The surface this nanobody covered was mostly helical, a patch of leucine, alanine and isoleucine side chains interspersed with acidic glutamates. It belonged to a DUF29 family protein from Cyanophyceae.

Target sequence: MSWVSILLNYGNTRILLLHLIKQQAENRTTRSWEVSIRNSVREIQRENKRRQAGGYYLAPEELLEILAEAYLNAIDEASLEVEEGRYEAQELEKLVNQEKIINRALTLILPGESS

Starting nanobody: QVQLVESGGGLVQAGGSLRLSCAASGRTSSVQTMGWFRQAQGKEREFVATIRWSDGSTYYTNSVKGRFTISRDDATNTVYLQMNSLKPEDTAIYYCAASPLRSIDSGDNPKLYAYWGQGTQVTVSS

Predicted starting complex, target first:
Amino acid sequence: MSWVSILLNYGNTRILLLHLIKQQAENRTTRSWEVSIRNSVREIQRENKRRQAGGYYLAPEELLEILAEAYLNAIDEASLEVEEGRYEAQELEKLVNQEKIINRALTLILPGESS
Amino acid sequence: QVQLVESGGGLVQAGGSLRLSCAASGRTSSVQTMGWFRQAQGKEREFVATIRWSDGSTYYTNSVKGRFTISRDDATNTVYLQMNSLKPEDTAIYYCAASPLRSIDSGDNPKLYAYWGQGTQVTVSS
Repeated sequence: MSWVSILLNYGNTRILLLHLIKQQAENRTTRSWEVSIRNSVREIQRENKRRQAGGYYLAPEELLEILAEAYLNAIDEASLEVEEGRYEAQELEKLVNQEKIINRALTLILPGESS
Repeated sequence: QVQLVESGGGLVQAGGSLRLSCAASGRTSSVQTMGWFRQAQGKEREFVATIRWSDGSTYYTNSVKGRFTISRDDATNTVYLQMNSLKPEDTAIYYCAASPLRSIDSGDNPKLYAYWGQGTQVTVSS
């Protein structure tokens, strides 16, 4: 497993989660947010997929660990942006549902594995 | 890596009780939620109960509410499932699961659990 691939997936995962958090917290979406989500998902899938024999660089449990850790940073970043910084990170964390956000991220990243 | 080892399964008569244990080892600092799933022969794995480390909140599937209690021992990273008033329909392989996610309210999606135990058989005879 490449350290570069892990680091790139972490950054794109954080960006993905940031926008999913904003969508849920503000109960709306923008074209800019949708583009960011789509690009982040594309980059995660590209960096995670092996070029030759198929398969993935990250095992499912590794992906979930990356999502969990990136979520902490994404909530901190989102707290500065949602409603122009209206909420502290702890307040925003109570306003949004991590389970739904992570499940949505997994569905976007691994669409062939969820029903 | 987190390893989960279940114990406490067995054969019990209907109306009886069993207590399942699940000990976590390895990188246990990444474990933020633990829970139990079960799978009866020929059926899909189904959610039973979950407990959140951050605040100790519990959530149960409806068919076990009032009969099953999930609890934890922080010192040993062990989760228990106390099963009372057992019914034949509780017969299944019971799996312990763990997640790095801090908030799993419904708990019913197995894809949100990163680590799984080997399972322990619970058989409830009529």

Residues are numbered sequentially along each chain, not by an antibody scheme. Every structure and outcome here came from computational prediction, not from measurement.

The binder relied on its third binding loop, CDR3. Its P100, L101 and L112 lay against a patch including target L64, A68 and I102, while the loop's backbone hydrogen-bonded to target Q98 and E99. Each variant was made from the best design so far, called the parent sequence.

Y115R replaced a binder tyrosine that rested against target E61 and hydrogen-bonded to E65. When assessed, the variant was predicted to outperform the parent sequence, and it was carried forward. The arginine formed a salt bridge with target E65, and this charge pairing probably outweighed the loss of hydrogen bonds from binder S30 and S106.

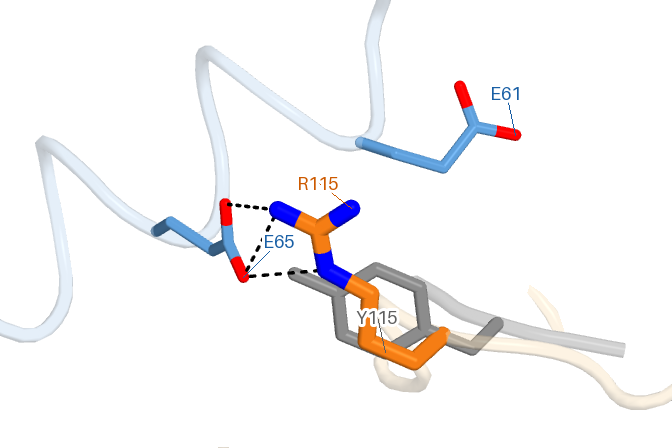
Y115R beside target E61 and E65, with the old side chain gray, the new one orange and target residues blue. These views use one predicted model apiece and draw its polar contacts as dashes; the discussion ignores those that don't recur across predictions.

S106T+Y113G changed a serine that grazed target E99 and a tyrosine that grazed E61 and L64. Set against the parent sequence, its predicted binding was far inferior. No reliable pose emerged. Such light contacts hardly explained the loss, though either residue may have supported the loop's shape.

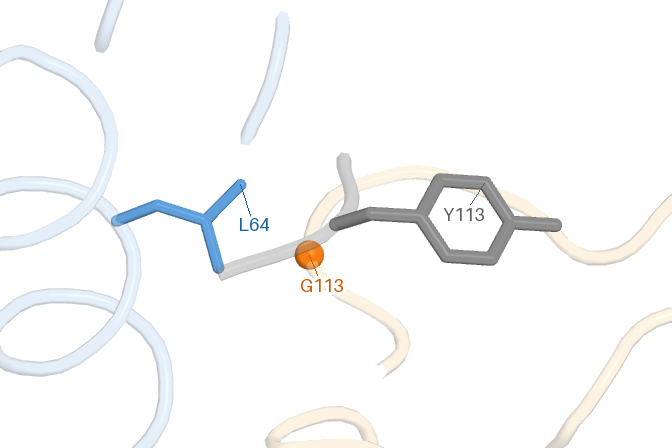
Y113G beside target L64.

L101H+D105H altered a leucine nestled against target A68, Q98 and I102, and an aspartate that hydrogen-bonded to target N97 and, through its backbone, to E99. In the model, this looked like a large step backward. The binder could not be placed with confidence. Polar histidine may have suited the leucine's greasy site poorly, but the substitutions were not separated.

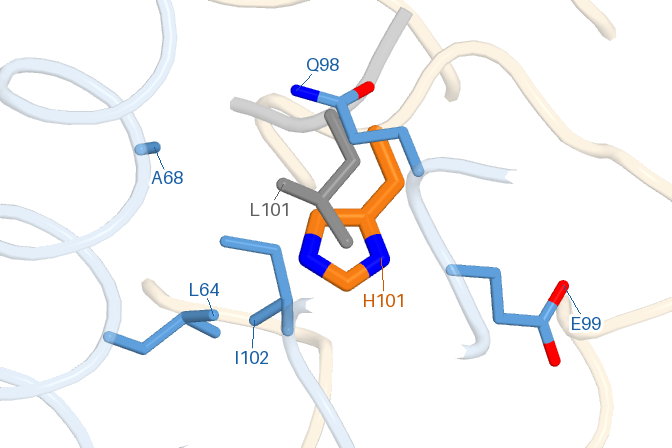
L101H, overlaid on the parent's pose, with target L64, A68, Q98, E99 and I102.

A114P put proline in place of an alanine touching target E65. The binder was predicted to perform like the parent sequence, which was retained. Proline reached target E61 and L64 as well, but binder L101 lost target A68, and binder K111 lost its hydrogen bond to target E113. The gains and losses plausibly cancelled.

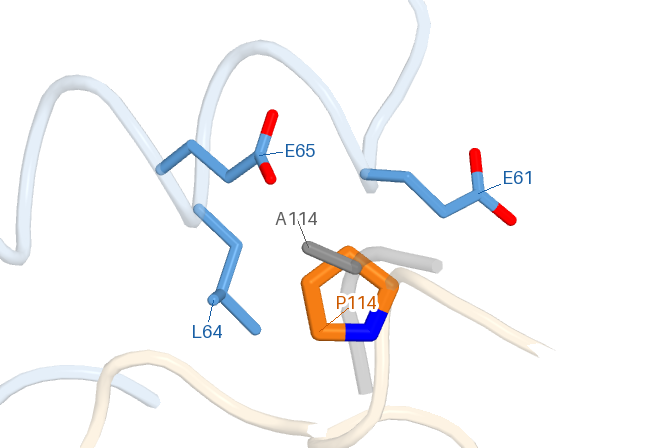
A114P with target E61, L64 and E65.

R102P+P110L+L112Y removed an arginine that had a salt bridge to target E93 and a backbone hydrogen bond to Q98, a proline with no lasting contact, and a leucine lying against target E99. Computed binding proved far inferior to that of the parent sequence, and the pose was uncertain. Proline lacks both arginine's charge and a backbone NH, making R102P a suspect, although the bulkier tyrosine could also have interfered.

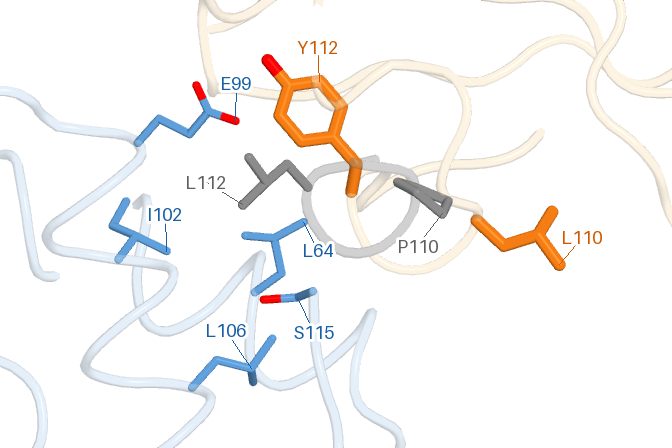
L112Y and P110L with target L64, E99, I102, L106 and S115.

P100N+L112G replaced the proline seated on target L64 and A68, along with the leucine against target E99. The prediction amounted to a major setback, with no dependable binding position. Both substitutions removed nonpolar surface, which probably left the target's hydrophobic patch poorly covered.

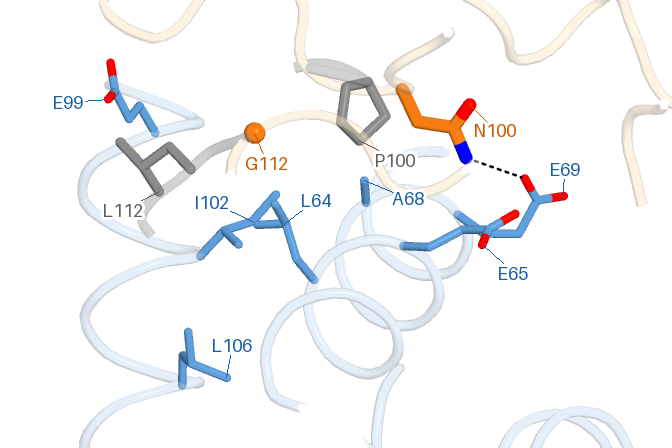
P100N and L112G amid target residues including L64, A68, E99 and I102.

P110Q exchanged a proline that made no steady contact for glutamine. On assessment, it was expected to bind much like the parent sequence and was not kept. Glutamine found no steady partner either. Binder N109 gained a hydrogen bond to target E99, while binder L101, S103 and K111 lost contacts. The position seemed tolerant, perhaps because its side chain did little at the interface.

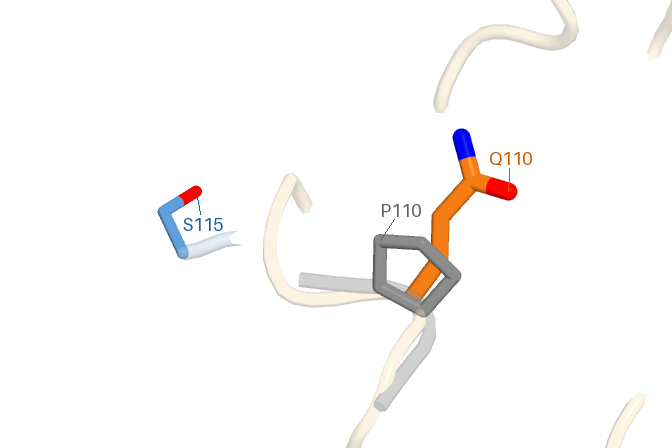
P110Q with target S115.

R102P+D105L+K111G changed the arginine paired with target E93, the aspartate bonded to target N97, and a lysine that hydrogen-bonded to the backbone of target E113 and touched S115. Compared with the parent sequence, modelled binding was far weaker. No trustworthy pose remained. Stripping these polar side chains while changing backbone flexibility may have disorganized the loop.

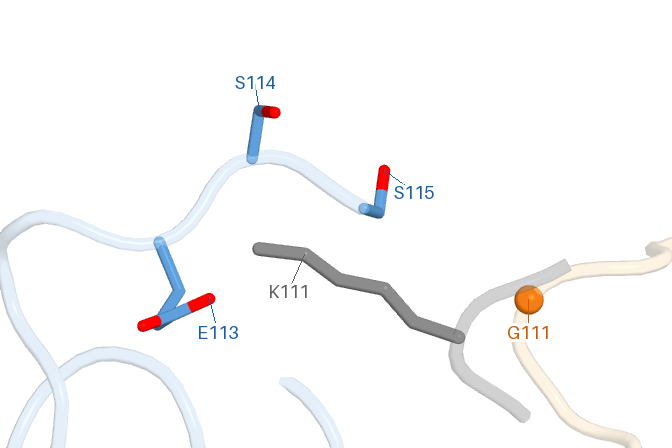
K111G with target E113, S114 and S115.

R102K+L112E put lysine in place of the arginine bridging to target E93, and glutamate in place of the leucine against target E99. As predicted by the model, this was a long step backward, without a convincing pose. A negative charge beside target E99 was a likely liability, though the lysine could have contributed.

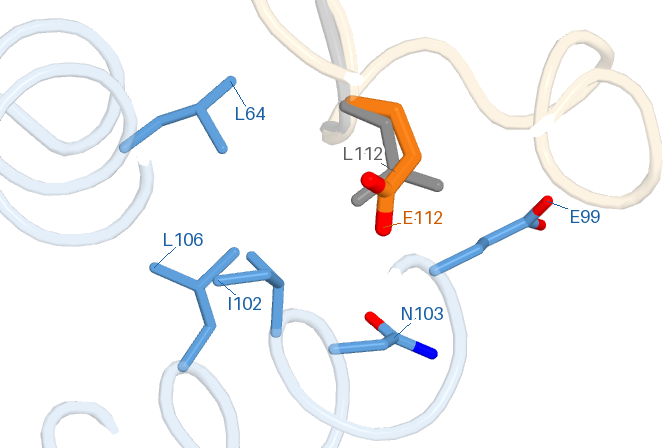
L112E, overlaid on the parent's pose, with target L64, E99, I102, N103 and L106.

R102K+Y113S+R115P altered the arginines paired with target E93 and E65, plus the tyrosine brushing target E61 and L64. The binder was predicted to underperform the parent sequence badly, and its placement was unresolved. Proline could not preserve the salt bridge to E65, and lysine, though positive, may have lacked arginine's reach toward E93.

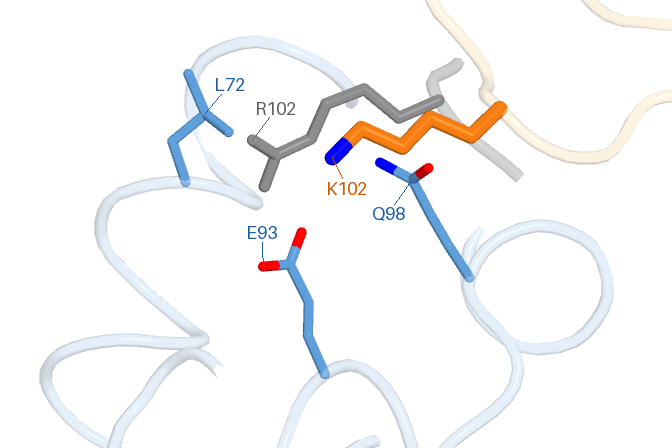
R102K, overlaid on the parent's pose, with target L72, E93 and Q98.

D105T+A114R+R115H replaced the aspartate bonded to target N97 and the alanine and arginine that both met target E65. Beside the parent sequence, its computed binding was far poorer. No clear pose was found. An arginine one position earlier apparently could not make up for the side chains removed, and may itself have crowded the helix.

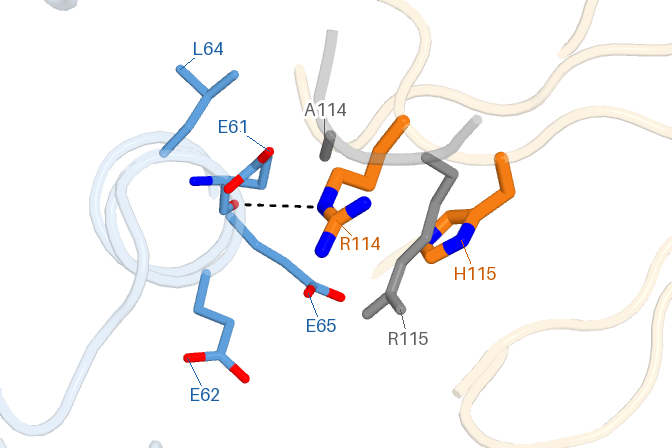
A114R and R115H with target E61, E62, L64 and E65.

P100A+Y113R changed the proline on target L64 and A68 and the tyrosine skimming target E61 and L64. This looked like a severe loss in predicted binding, and the binder had no settled placement. Alanine offers less surface and rigidity than proline, but losing the tyrosine could equally have disturbed the loop.

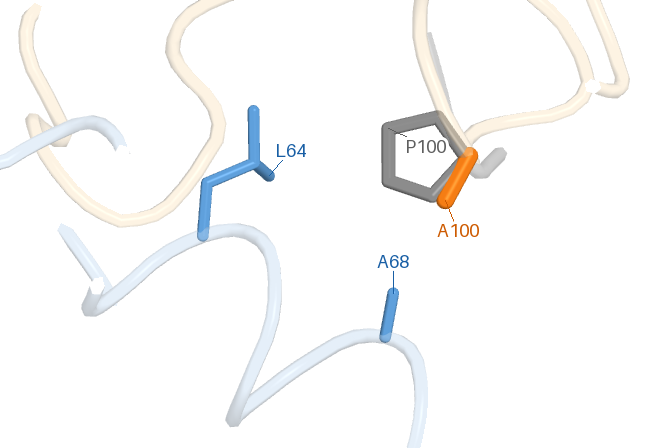
P100A, overlaid on the parent's pose, with target L64 and A68.

D105V removed the aspartate that hydrogen-bonded to target N97 but also sat near the like charge of target E99. The variant was predicted to underperform the parent sequence and was dropped. Valine kept the backbone hydrogen bond to E99 and lost the bond to N97, suggesting that this polar contact was worth more than relief from repulsion.

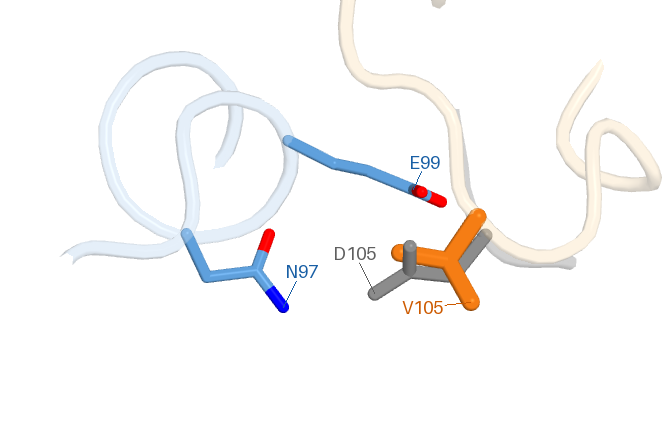
D105V with target N97 and E99.

S103G+K111M+R115Y changed a serine with a backbone hydrogen bond to target Q98, the lysine bonded to target E113, and the arginine paired with target E65. Set against the parent sequence, its predicted binding was superior, and all three substitutions were carried forward. Glycine kept the bond to Q98, and methionine lightly touched target L64, L106 and L110. The restored tyrosine again met target E61 and E65, binder S30 regained its bond to E65, and binder S106 and G107 made backbone hydrogen bonds to target E99. Because arginine had earlier beaten tyrosine on its own, the gain probably arose from glycine's flexibility, methionine's nonpolar character or the combination.

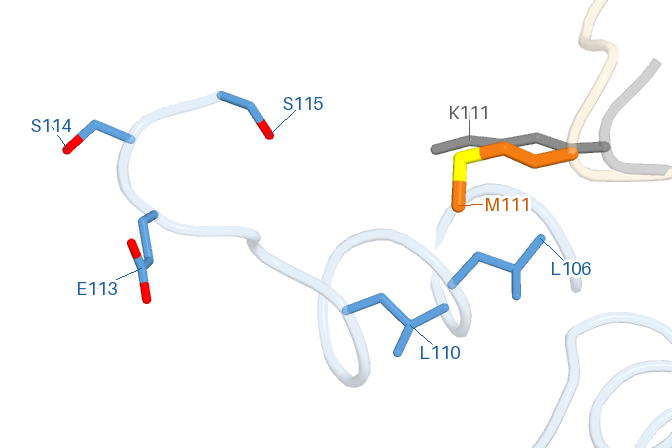
K111M with target L106, L110, E113, S114 and S115.

Y115G deleted the side chain that leaned on target E61 and hydrogen-bonded to E65. In the model, it looked like a big step backward. Glycine held no steady contact and the pose shifted, with binder S30 losing target E65 and binder A114 losing target E61 and L64. A large side chain able to engage E65, whether tyrosine or arginine, seemed to anchor this end of the loop.

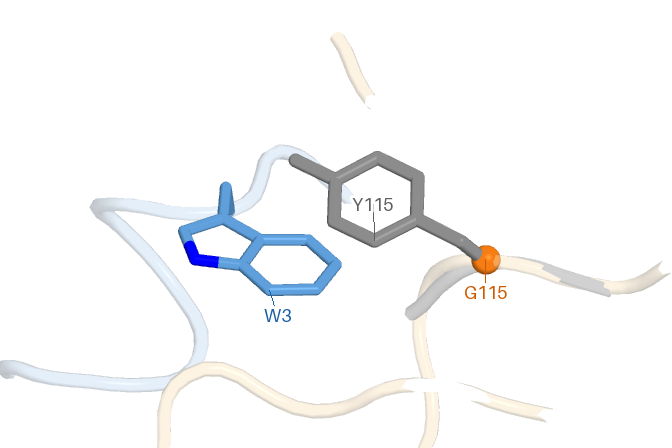
Y115G, with the parent binder overlaid on the variant's pose and target W3 drawn.

S106G+M111L replaced a serine that bonded to target E99 through both side chain and backbone, and the methionine grazing target L64, L106 and L110. When assessed, the binder was predicted to outperform the parent sequence, and both substitutions were kept. Glycine retained only the backbone bond to E99, while leucine brushed target L64, L106 and E113. These contacts did not explain the gain, though glycine may have let the loop turn with less strain.

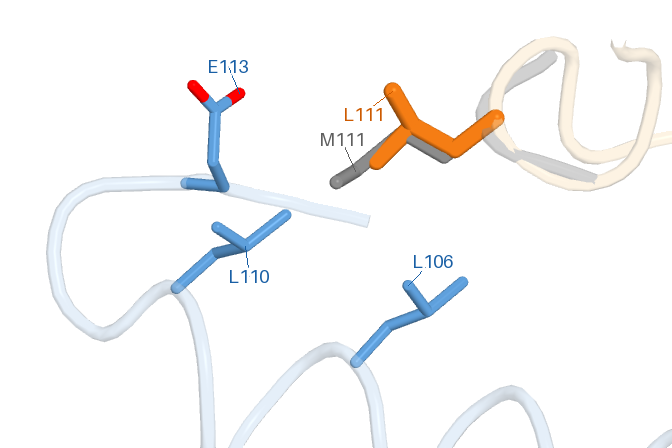
M111L with target L106, L110 and E113.

That variant was the best overall, differing from the start by S103G+S106G+K111L. Its predicted binding was far better than the starting nanobody's, with moderate confidence in the modelled interface.

Final sequence: QVQLVESGGGLVQAGGSLRLSCAASGRTSSVQTMGWFRQAQGKEREFVATIRWSDGSTYYTNSVKGRFTISRDDATNTVYLQMNSLKPEDTAIYYCAASPLRGIDGGDNPLLYAYWGQGTQVTVSS

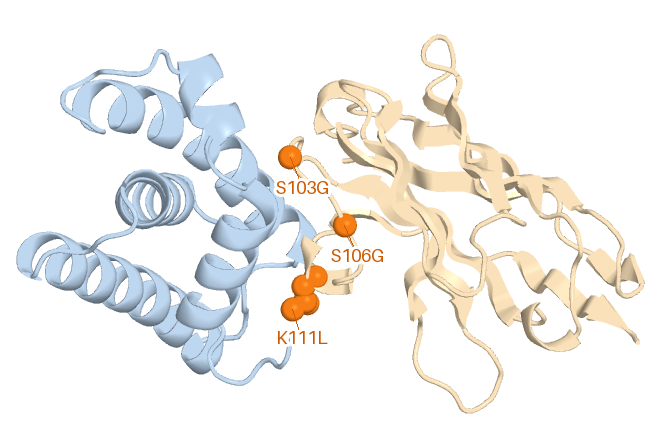
The final complex, with the target pale blue, the binder pale orange and side chains that differ from the start as orange spheres.

Taken together, the predictions favored a CDR3 with nonpolar P100, L101 and L112 covering the patch around target L64, A68 and I102, and with R102 reaching target E93. Those binder positions were changed only in combinations, so their individual importance remained an inference. Single substitutions gave firmer support for a hydrogen-bonding aspartate at binder 105, facing target N97, and a large hydrogen-bond donor at binder 115, facing target E65.

The best modelled loop also had glycines at 103 and 106, where its backbone met target Q98 and E99, and a nonpolar residue at 111. Binder positions 110 and 114 tolerated glutamine and proline, respectively, without benefit. The predictions disfavored valine at binder 105, glycine at 115, and combinations that shrank the hydrophobic contacts or made them polar, added negative charge beside target E99, or replaced binder R102 or Y113.